Client: A phenylalanine on one of the target's strands lies against my 86-residue helical minibinder. The target is a TY-Chap central domain-containing protein from unclassified Actinomycetes.

Target sequence: MTLIPNLVEQIPGRVLELGVEELRESLREILFNLDSAVEDLADGTMRIAYNNTAVFVDVGAQALGESIVRTLVTIASPVLREVVISSPLCEWIATNGWRYVFGHVTLDAFMGIGEIEFQHRLLGEHLEADEFEASVLAVVGTADQLVETLQARFGGLRYTD

Starting binder: MSERSEAYRARLRELLRELERYMALVEGATDPEEFRKLRAFAFYLNKYRRAAQAVIDADDDGIGGYERFRLAKAQYEYEEELERLR

The two are predicted to dock like this:
């Protein structure tokens, strides 16, 4: 089974759904080989639990600028939730969150608490199976390591509890 | 804009109105201690509201995939938070 890129720019909704759906199914097969317990969420997002975190994979058509539409694959793993926002935390995010070969750290904050995630995005049109698999493992593996190191320093709750 | 897309946007606007109503109830709490106890719920409620607004603001016909992913994830997380509060 080969990955089928979506090559159509400015794609009508039905055509985009066909290309996106074919790619999603191909990526699901890869995820299933990694973990047979892969879960499909209601919108077609795929999820695998892993140690202290999970990895979410989404495939969708995305506008990138005025007239460019591409298939976008998003790979995201939660790191911590309900972390108290503090100056040391913000400094850590600002000085360390960008230093990864694959992916980046995000912080979302509201009312003095925050949520930390680790994310990476890929264009889907020419995505090879080994590139996707490596990206998934890098994201979830990095997020899993960050859970332990950041929780020890900043507290908060793990995705799993 | 297709008829299917318009129906989807109408449902999103209904959802957004409901989430904004809940946000107003939370923000209307006058007891700071009660407000602190509701922080996690408020966080996920606000995240869900912002995600719904982002999809509406994208104003596209199926080409806001990242925004839709964030919305689905925010809904999932909000529903999990509701389960934790029971």
């Amino acid at each position: 089974m080969t990955l089928i890129p979506n090559l159509v720019e400015q794609i009508p909704g039905r055509v985009l759904e066909l290309g996106v759906e074919e790619l999603r199914e191909s990526l699901r097969e890869i995820l299933f080989n990694l973990d047979s317990a892969v879960e499909d969420l209601a919108d077609g997002t795929m999820r695998i639990a892993y140690n202290n975190t999970a990895v979410f994979v989404d495939v969708g058509a995305q506008a990138l600028g005025e007239s460019i539409v591409r298939t976008l694959v998003t790979i995201a793993s939660p790191v911590l939730r309900e972390v108290v926002i503090s100056s040391p935390l913000c400094e850590w995010i600002a000085t360390n969150g960008w230093r990864y070969v694959f992916g980046h750290v995000t912080l979302d904050a509201f009312m003095g608490i925050g949520e930390i995630e680790f994310q990476h995005r890929l264009l889907g049109e020419h995505l090879e199976a080994d590139e996707f698999e490596a990206s998934v493992l890098a994201v979830v593996g990095t997020a899993d390591q960050l859970v332990e190191t950041l929780q020890a320093r900043f507290g908060g709750l793990r995705y799993t509890d | 804009m297709s008829e299917r897309s318009e129906a989807y946007r109408a449902r999103l606007r209904e959802l957004l109105r409901e989430l904004e109503r809940y946000m107003a109830l939370v923000e209307g709490a006058t007891d700071p201690e009660e407000f602190r106890k509701l922080r996690a719920f408020a966080f996920y409620l606000n995240k869900y509201r912002r995600a719904a607004q982002a999809v509406i603001d994208a104003d596209d016909d199926g080409i806001g995939g990242y925004e839709r992913f964030r919305l689905a994830k925010a809904q999932y997380e909000y529903e999990e938070e509701l389960e934790r509060l029971r």

Consultant: That is target Phe110. All structures and binding outcomes here are computed predictions, not measurements. Each candidate changes the incumbent, the best binder so far.

Client: Is p.Asn46His/p.Glu77Gln enhancing, neutral or detrimental?

Consultant: Neutral, by prediction. In helix 2, His46 rests on target Phe110 as asparagine does. In helix 3, Gln77 replaces a like-charge approach to target Glu115 and Glu117 with a hydrogen bond to Glu115. The starting design stays.

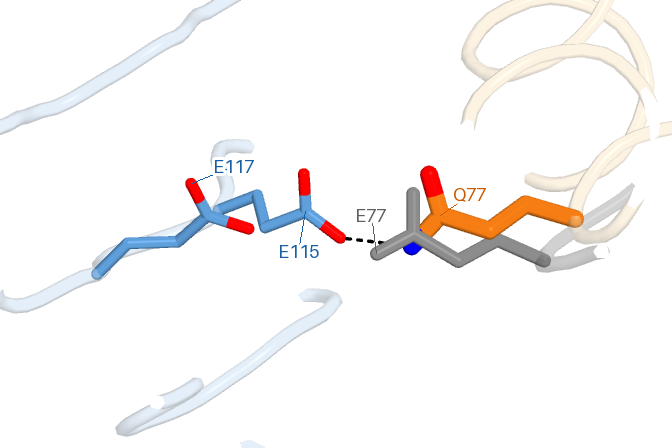
The p.Glu77Gln change near target Glu115 and Glu117, with the old side chain gray, the new orange and target residues blue. Each close-up shows one of several predicted models, with close polar atoms joined by dashes; some don't hold up in repeat predictions, and the text doesn't count them.

Client: Is p.Phe43His/p.Ala72Lys likely to gain or lose affinity?

Consultant: Lose it, the prediction says. Binder Phe43 spans target Asp108 to Phe110 and Ile113 to Glu115; the smaller, more polar histidine keeps only Ala109, Ile113 and Gly114. Lys72 gains a salt bridge to target Asp58, but the pose shifts. Lost packing may outweigh that bridge.

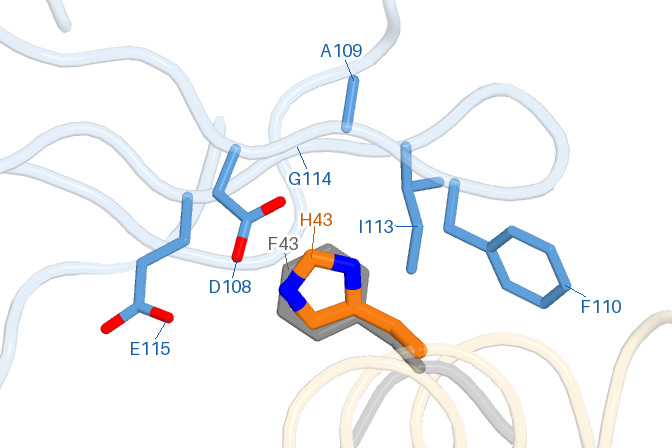
The p.Phe43His change against target Phe110, Ile113 and Glu115.

Client: Is binding lower or higher after p.Tyr76Glu?

Consultant: Predicted much lower. Tyr76, in helix 3, only grazes target Arg47, and glutamate holds no contact. The pose shifts and binder Ile63 loses its backbone bond to target Ala63, so the ring may matter more than its contacts suggest.

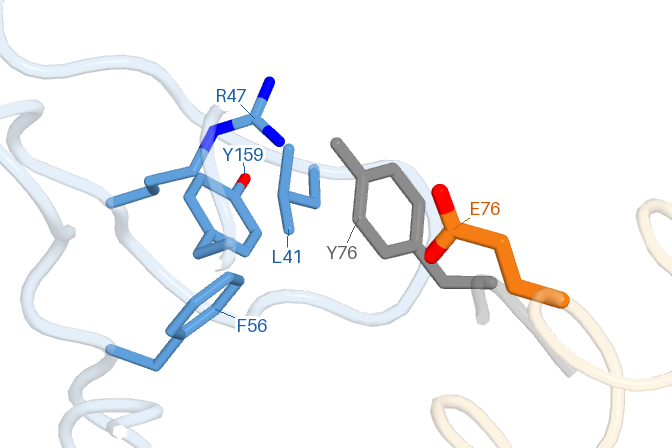
The p.Tyr76Glu change near target Leu41, Arg47 and Phe56.

Client: Does p.Ala42Leu/p.Asn46Pro strengthen binding?

Consultant: No, predicted binding is far weaker, with no reliable placement. Ala42 skims target Phe110 and Met111, and Asn46 lies on Phe110. Proline could disrupt helix 2, or leucine could crowd the interface.

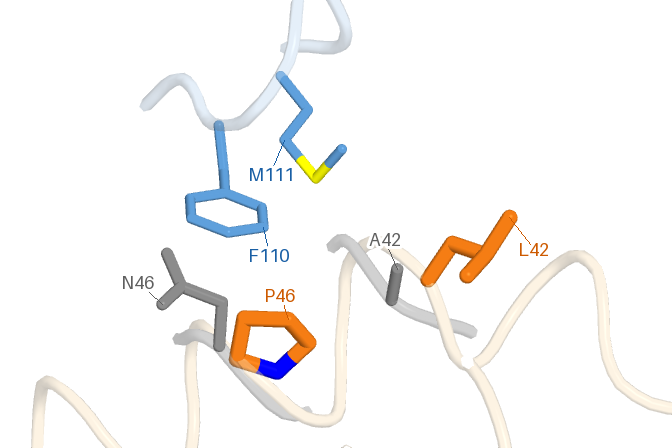
The p.Ala42Leu/p.Asn46Pro changes beside target Phe110 and Met111.

Client: Is p.Arg50Pro/p.Glu67Ala a gain or a loss, in your view?

Consultant: A large predicted loss. Arg50's salt bridge to target Asp108 and Glu67's hydrogen bond to target Gln62 both disappear. Proline may also distort helix 2.

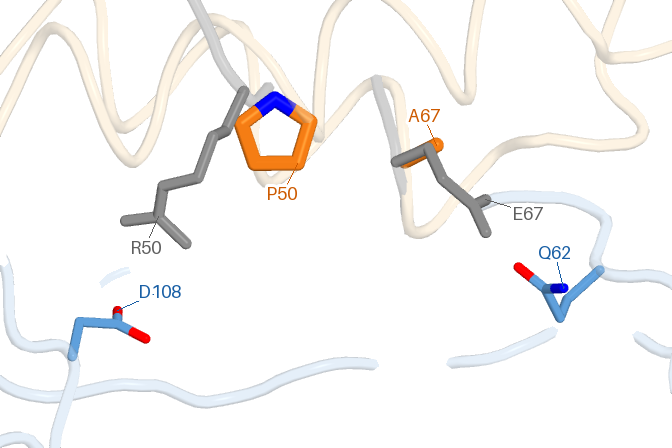
The p.Arg50Pro/p.Glu67Ala changes near target Asp108 and Gln62.

Client: Relative to the incumbent, would p.Phe69Thr raise or lower binding?

Consultant: Raise it, as modelled, making this the incumbent. Phe69, in helix 3, lies on target Thr45, Asp58 and Thr74; threonine has no steady partner. But the binder shifts, bringing helix 1's Leu19 onto target Phe110, and its Met23 and Val26 onto target Met111. Shedding bulk seemingly permits better hydrophobic packing elsewhere.

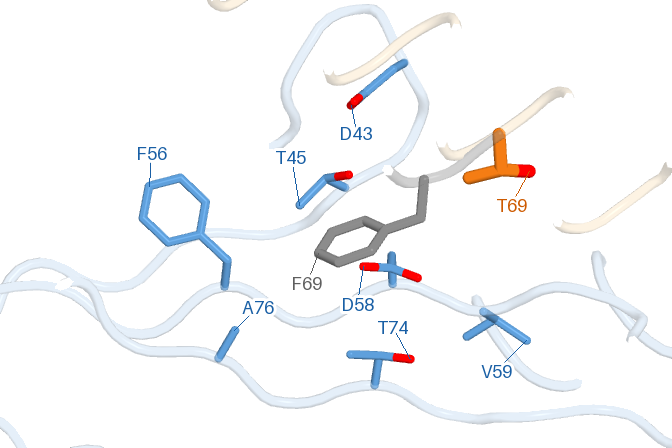
The p.Phe69Thr change near target Thr45, Asp58 and Thr74.

Client: How would you classify p.Ile63Tyr/p.Gly64Ala?

Consultant: Strongly detrimental, by prediction. In the binder's loop, Ile63 touches target Ala63 and Val69, whereas tyrosine keeps only Val69. Ala64 brushes target Ala61. The pose moves and helix 1's new contacts vanish.

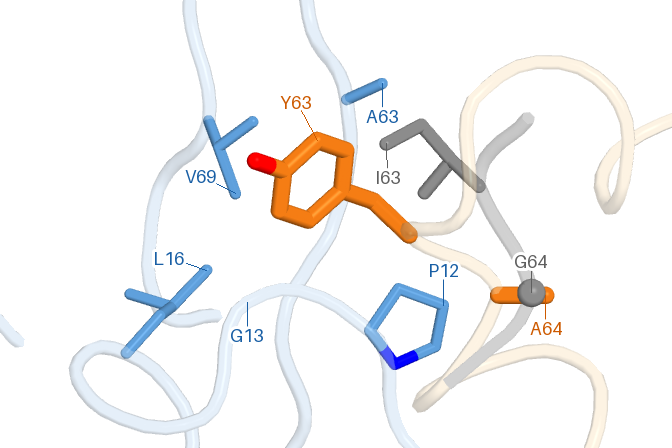
The p.Ile63Tyr/p.Gly64Ala changes near target Ala63 and Val69.

Client: Is p.Ile63Tyr alone likely to gain or lose affinity?

Consultant: Likely neither; predicted affinity holds, and the incumbent stays. Tyrosine settles on target Ala61 instead. That implicates Ala64 in the previous loss, perhaps because this loop needs glycine's flexibility.

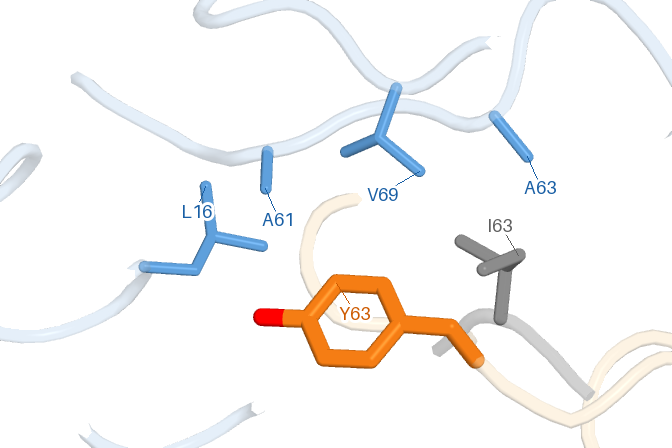
The p.Ile63Tyr change near target Ala61, Ala63 and Val69.

Client: Is binding lower or higher with p.Met23Gly/p.Lys47Ile?

Consultant: Far lower in the prediction, with no dependable pose. Glycine removes Met23's packing on target Phe110 and Met111, while isoleucine cannot replace Lys47's salt bridge to target Glu115. Either could be responsible.

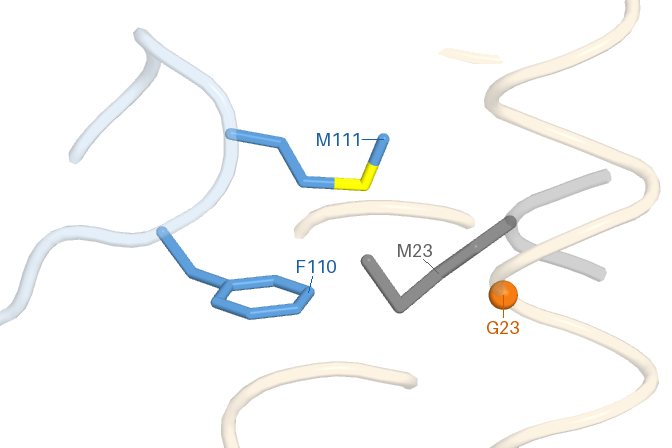
The p.Met23Gly variant laid onto the earlier pose, beside target Phe110 and Met111.

Client: Does p.Ala40Ser/p.Tyr66Phe strengthen binding?

Consultant: No, modelled binding weakens greatly. Ser40, in helix 2, loosens alanine's contact with target Glu82. In helix 3, Tyr66 touches target Gln62 and makes a backbone bond to target Ala61; phenylalanine lies on target Arg121 instead. The pose shifts and helix 1 loses contacts.

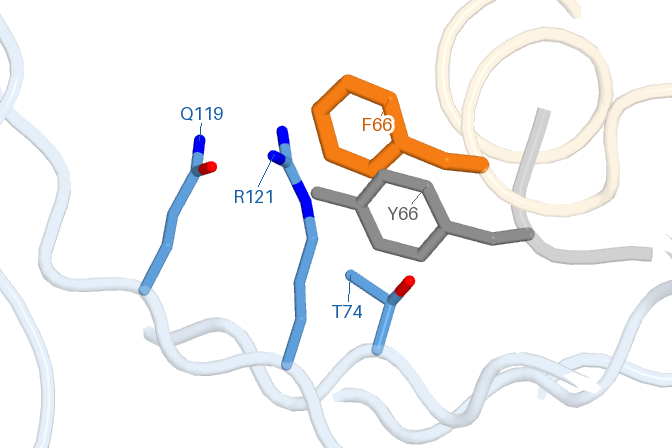
The p.Tyr66Phe change near target Thr74, Gln119 and Arg121, with the old binder laid onto the new pose.

Client: Do you see p.Asn46Met/p.Thr69Phe as a gain or a loss?

Consultant: A heavy predicted loss. Met46 still meets target Phe110. The restored Phe69 packs broadly, including on target Phe56 and Thr74, but the pose shifts and binder Met23 leaves target Met111. This fits bulk at 69 being unhelpful, though Met46 may contribute.

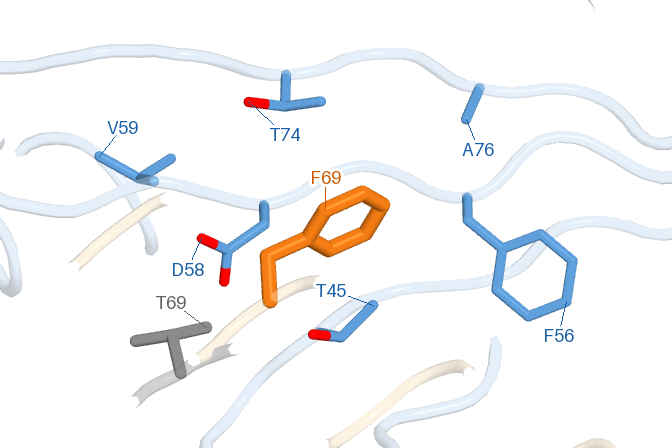
The p.Thr69Phe change against target Thr45, Phe56, Asp58 and Thr74.

Client: Would p.Leu19Val/p.Arg36Tyr raise or lower binding against the incumbent?

Consultant: Lower it sharply, the prediction suggests. Val19 still reaches target Phe110, but uncharged Tyr36 drops helix 2's salt bridge to target Glu82, a plausible cause. The pose also moves.

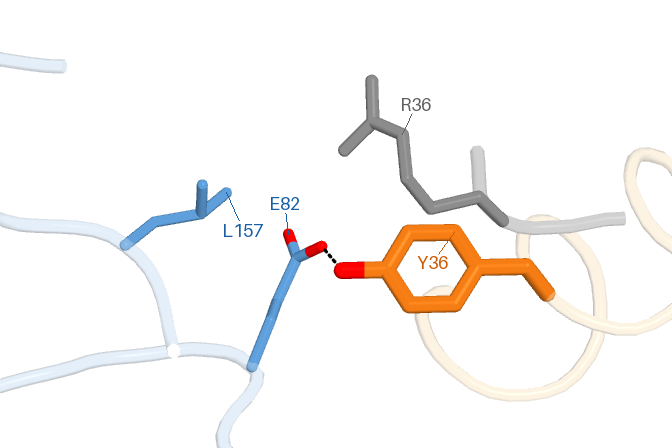
The p.Arg36Tyr change near target Glu82 and Leu157.

Client: What class of effect does p.Ala52Val/p.Tyr66Glu have?

Consultant: Very detrimental, as computed. Position 52, in helix 2, has no steady contact either way. Glu66 trades tyrosine's contacts for a salt bridge to target Arg121, while binder Leu19 and Met23 lose packing in a shifted pose. A new bridge evidently need not mean a better interface.

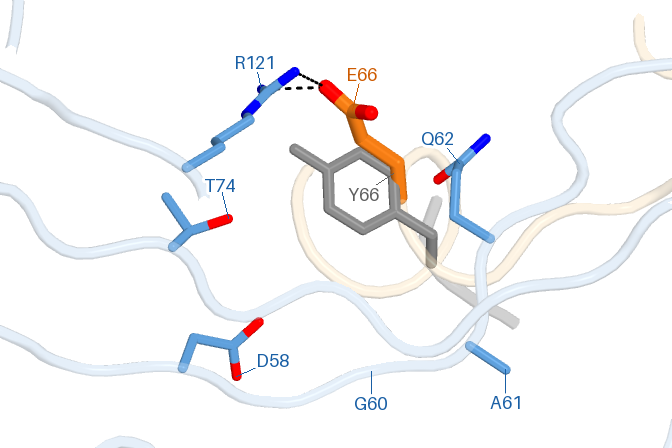
The p.Tyr66Glu change near target Ala61, Gln62 and Arg121.

Client: Should p.Val26Ile gain or lose affinity?

Consultant: It is predicted to lose a great deal. Valine packs on target Met111, which isoleucine only skims. Binder Leu19, Met23 and Arg36 lose contacts too, suggesting little room for an extra carbon.

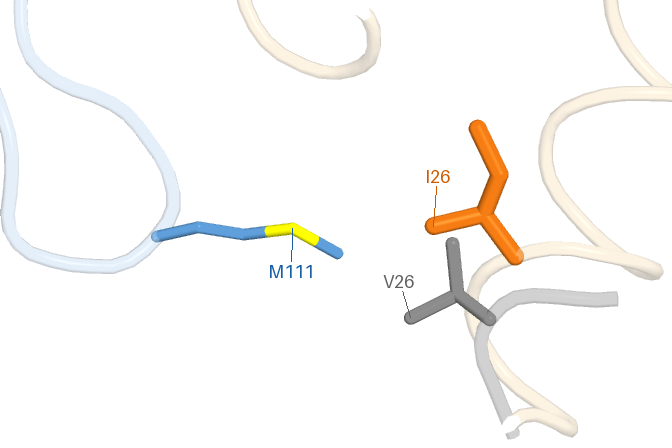
The p.Val26Ile change beside target Met111, with the old binder laid onto the new pose.

Client: Is binding lower or higher after p.Phe41Leu/p.Ile63Tyr?

Consultant: Predicted higher, so both carry forward. Tyr63 lies on target Leu16 and Val69, and binder Tyr66 gains a hydrogen bond to target Arg121. Since Tyr63 alone is neutral, Leu41 in helix 2 seems to matter, at least in combination. It has no steady target contact, nor does Phe41, so the reason is unclear.

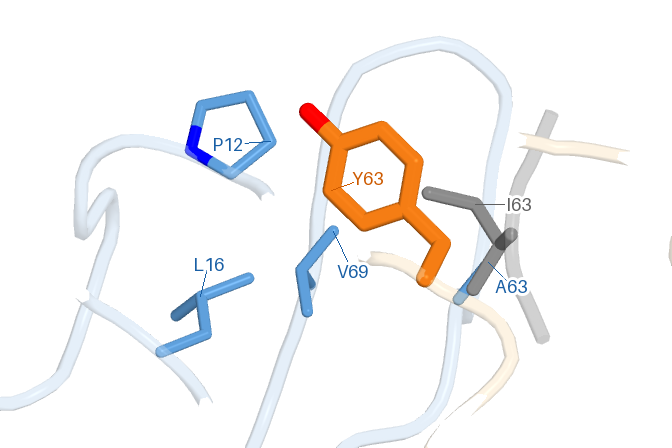
The p.Ile63Tyr change near target Leu16, Ala63 and Val69.

Client: Does p.Tyr44Trp/p.Gly62Lys strengthen binding?

Consultant: Yes, in the prediction, and it becomes the incumbent. In helix 2, Trp44 gives up tyrosine's hydrogen bond to target Glu115, but its broader ring covers both Glu115 and target Arg81. The loop's Lys62 holds no contact, where glycine grazes target Gly13 and Leu16. Binder Gly64 gains a backbone bond to target Ala61. Neither change can take sole credit.

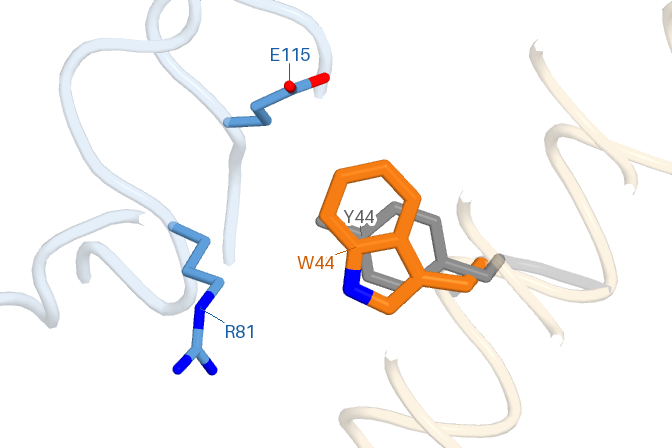
The p.Tyr44Trp change against target Arg81 and Glu115.

Client: Would you call p.Phe43Arg/p.Tyr76Met a gain or a loss?

Consultant: A large predicted loss, without a trustworthy pose. Arginine puts a charge where Phe43 packs around target Phe110 and Ile113. Methionine removes Tyr76's ring from target Leu41, Arg47 and Phe56, along with its hydrogen bond to Arg47. Both aromatics may matter.

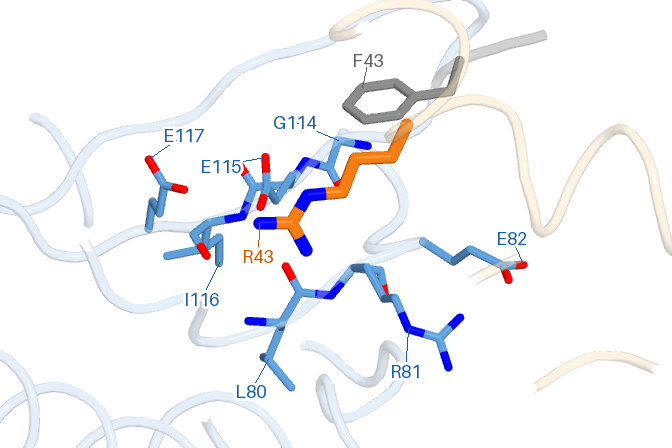
The p.Phe43Arg variant laid onto the earlier pose, near target Gly114 and Glu115.

Client: Which design is best overall?

Consultant: The one carrying p.Phe41Leu/p.Tyr44Trp/p.Gly62Lys/p.Ile63Tyr/p.Phe69Thr, predicted to bind far better than the start, with a confidently modelled interface.

Final binder: MSERSEAYRARLRELLRELERYMALVEGATDPEEFRKLRALAFWLNKYRRAAQAVIDADDDKYGGYERTRLAKAQYEYEEELERLR

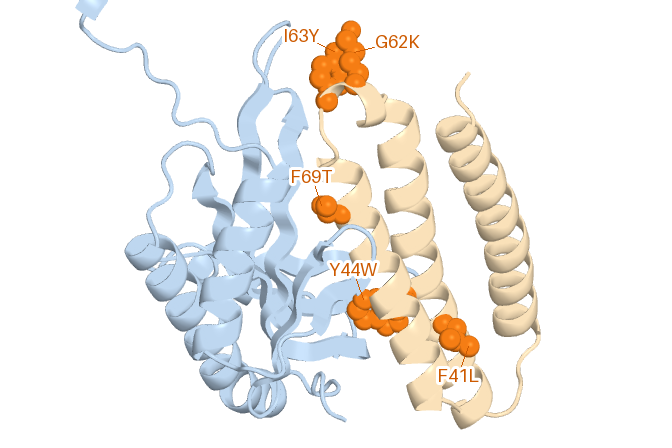
The final complex, with the target pale blue, the binder pale orange and side chains differing from the start as orange spheres.

Client: What does this target want from a binder?

Consultant: The predictions favor closely fitted hydrophobic packing around target Phe110 and Met111, from binder Leu19, Met23, Val26 and Phe43. Positive side chains at binder 36, 47 and 50 pair with target Glu82, Glu115 and Asp108. The favored design also has Trp44, Tyr66 and Tyr76 as aromatic contacts, a small threonine at 69, glycine at 64, and Leu41 alongside Tyr63.

They disfavor added bulk at 26 or 69 and glutamate at 76. More tentatively, since these changes come in pairs, avoid prolines in helix 2, polar replacements for Phe43, and replacing Tyr66. Above all, the predictions favor keeping helix 1 seated on the target over adding a local contact that unseats it.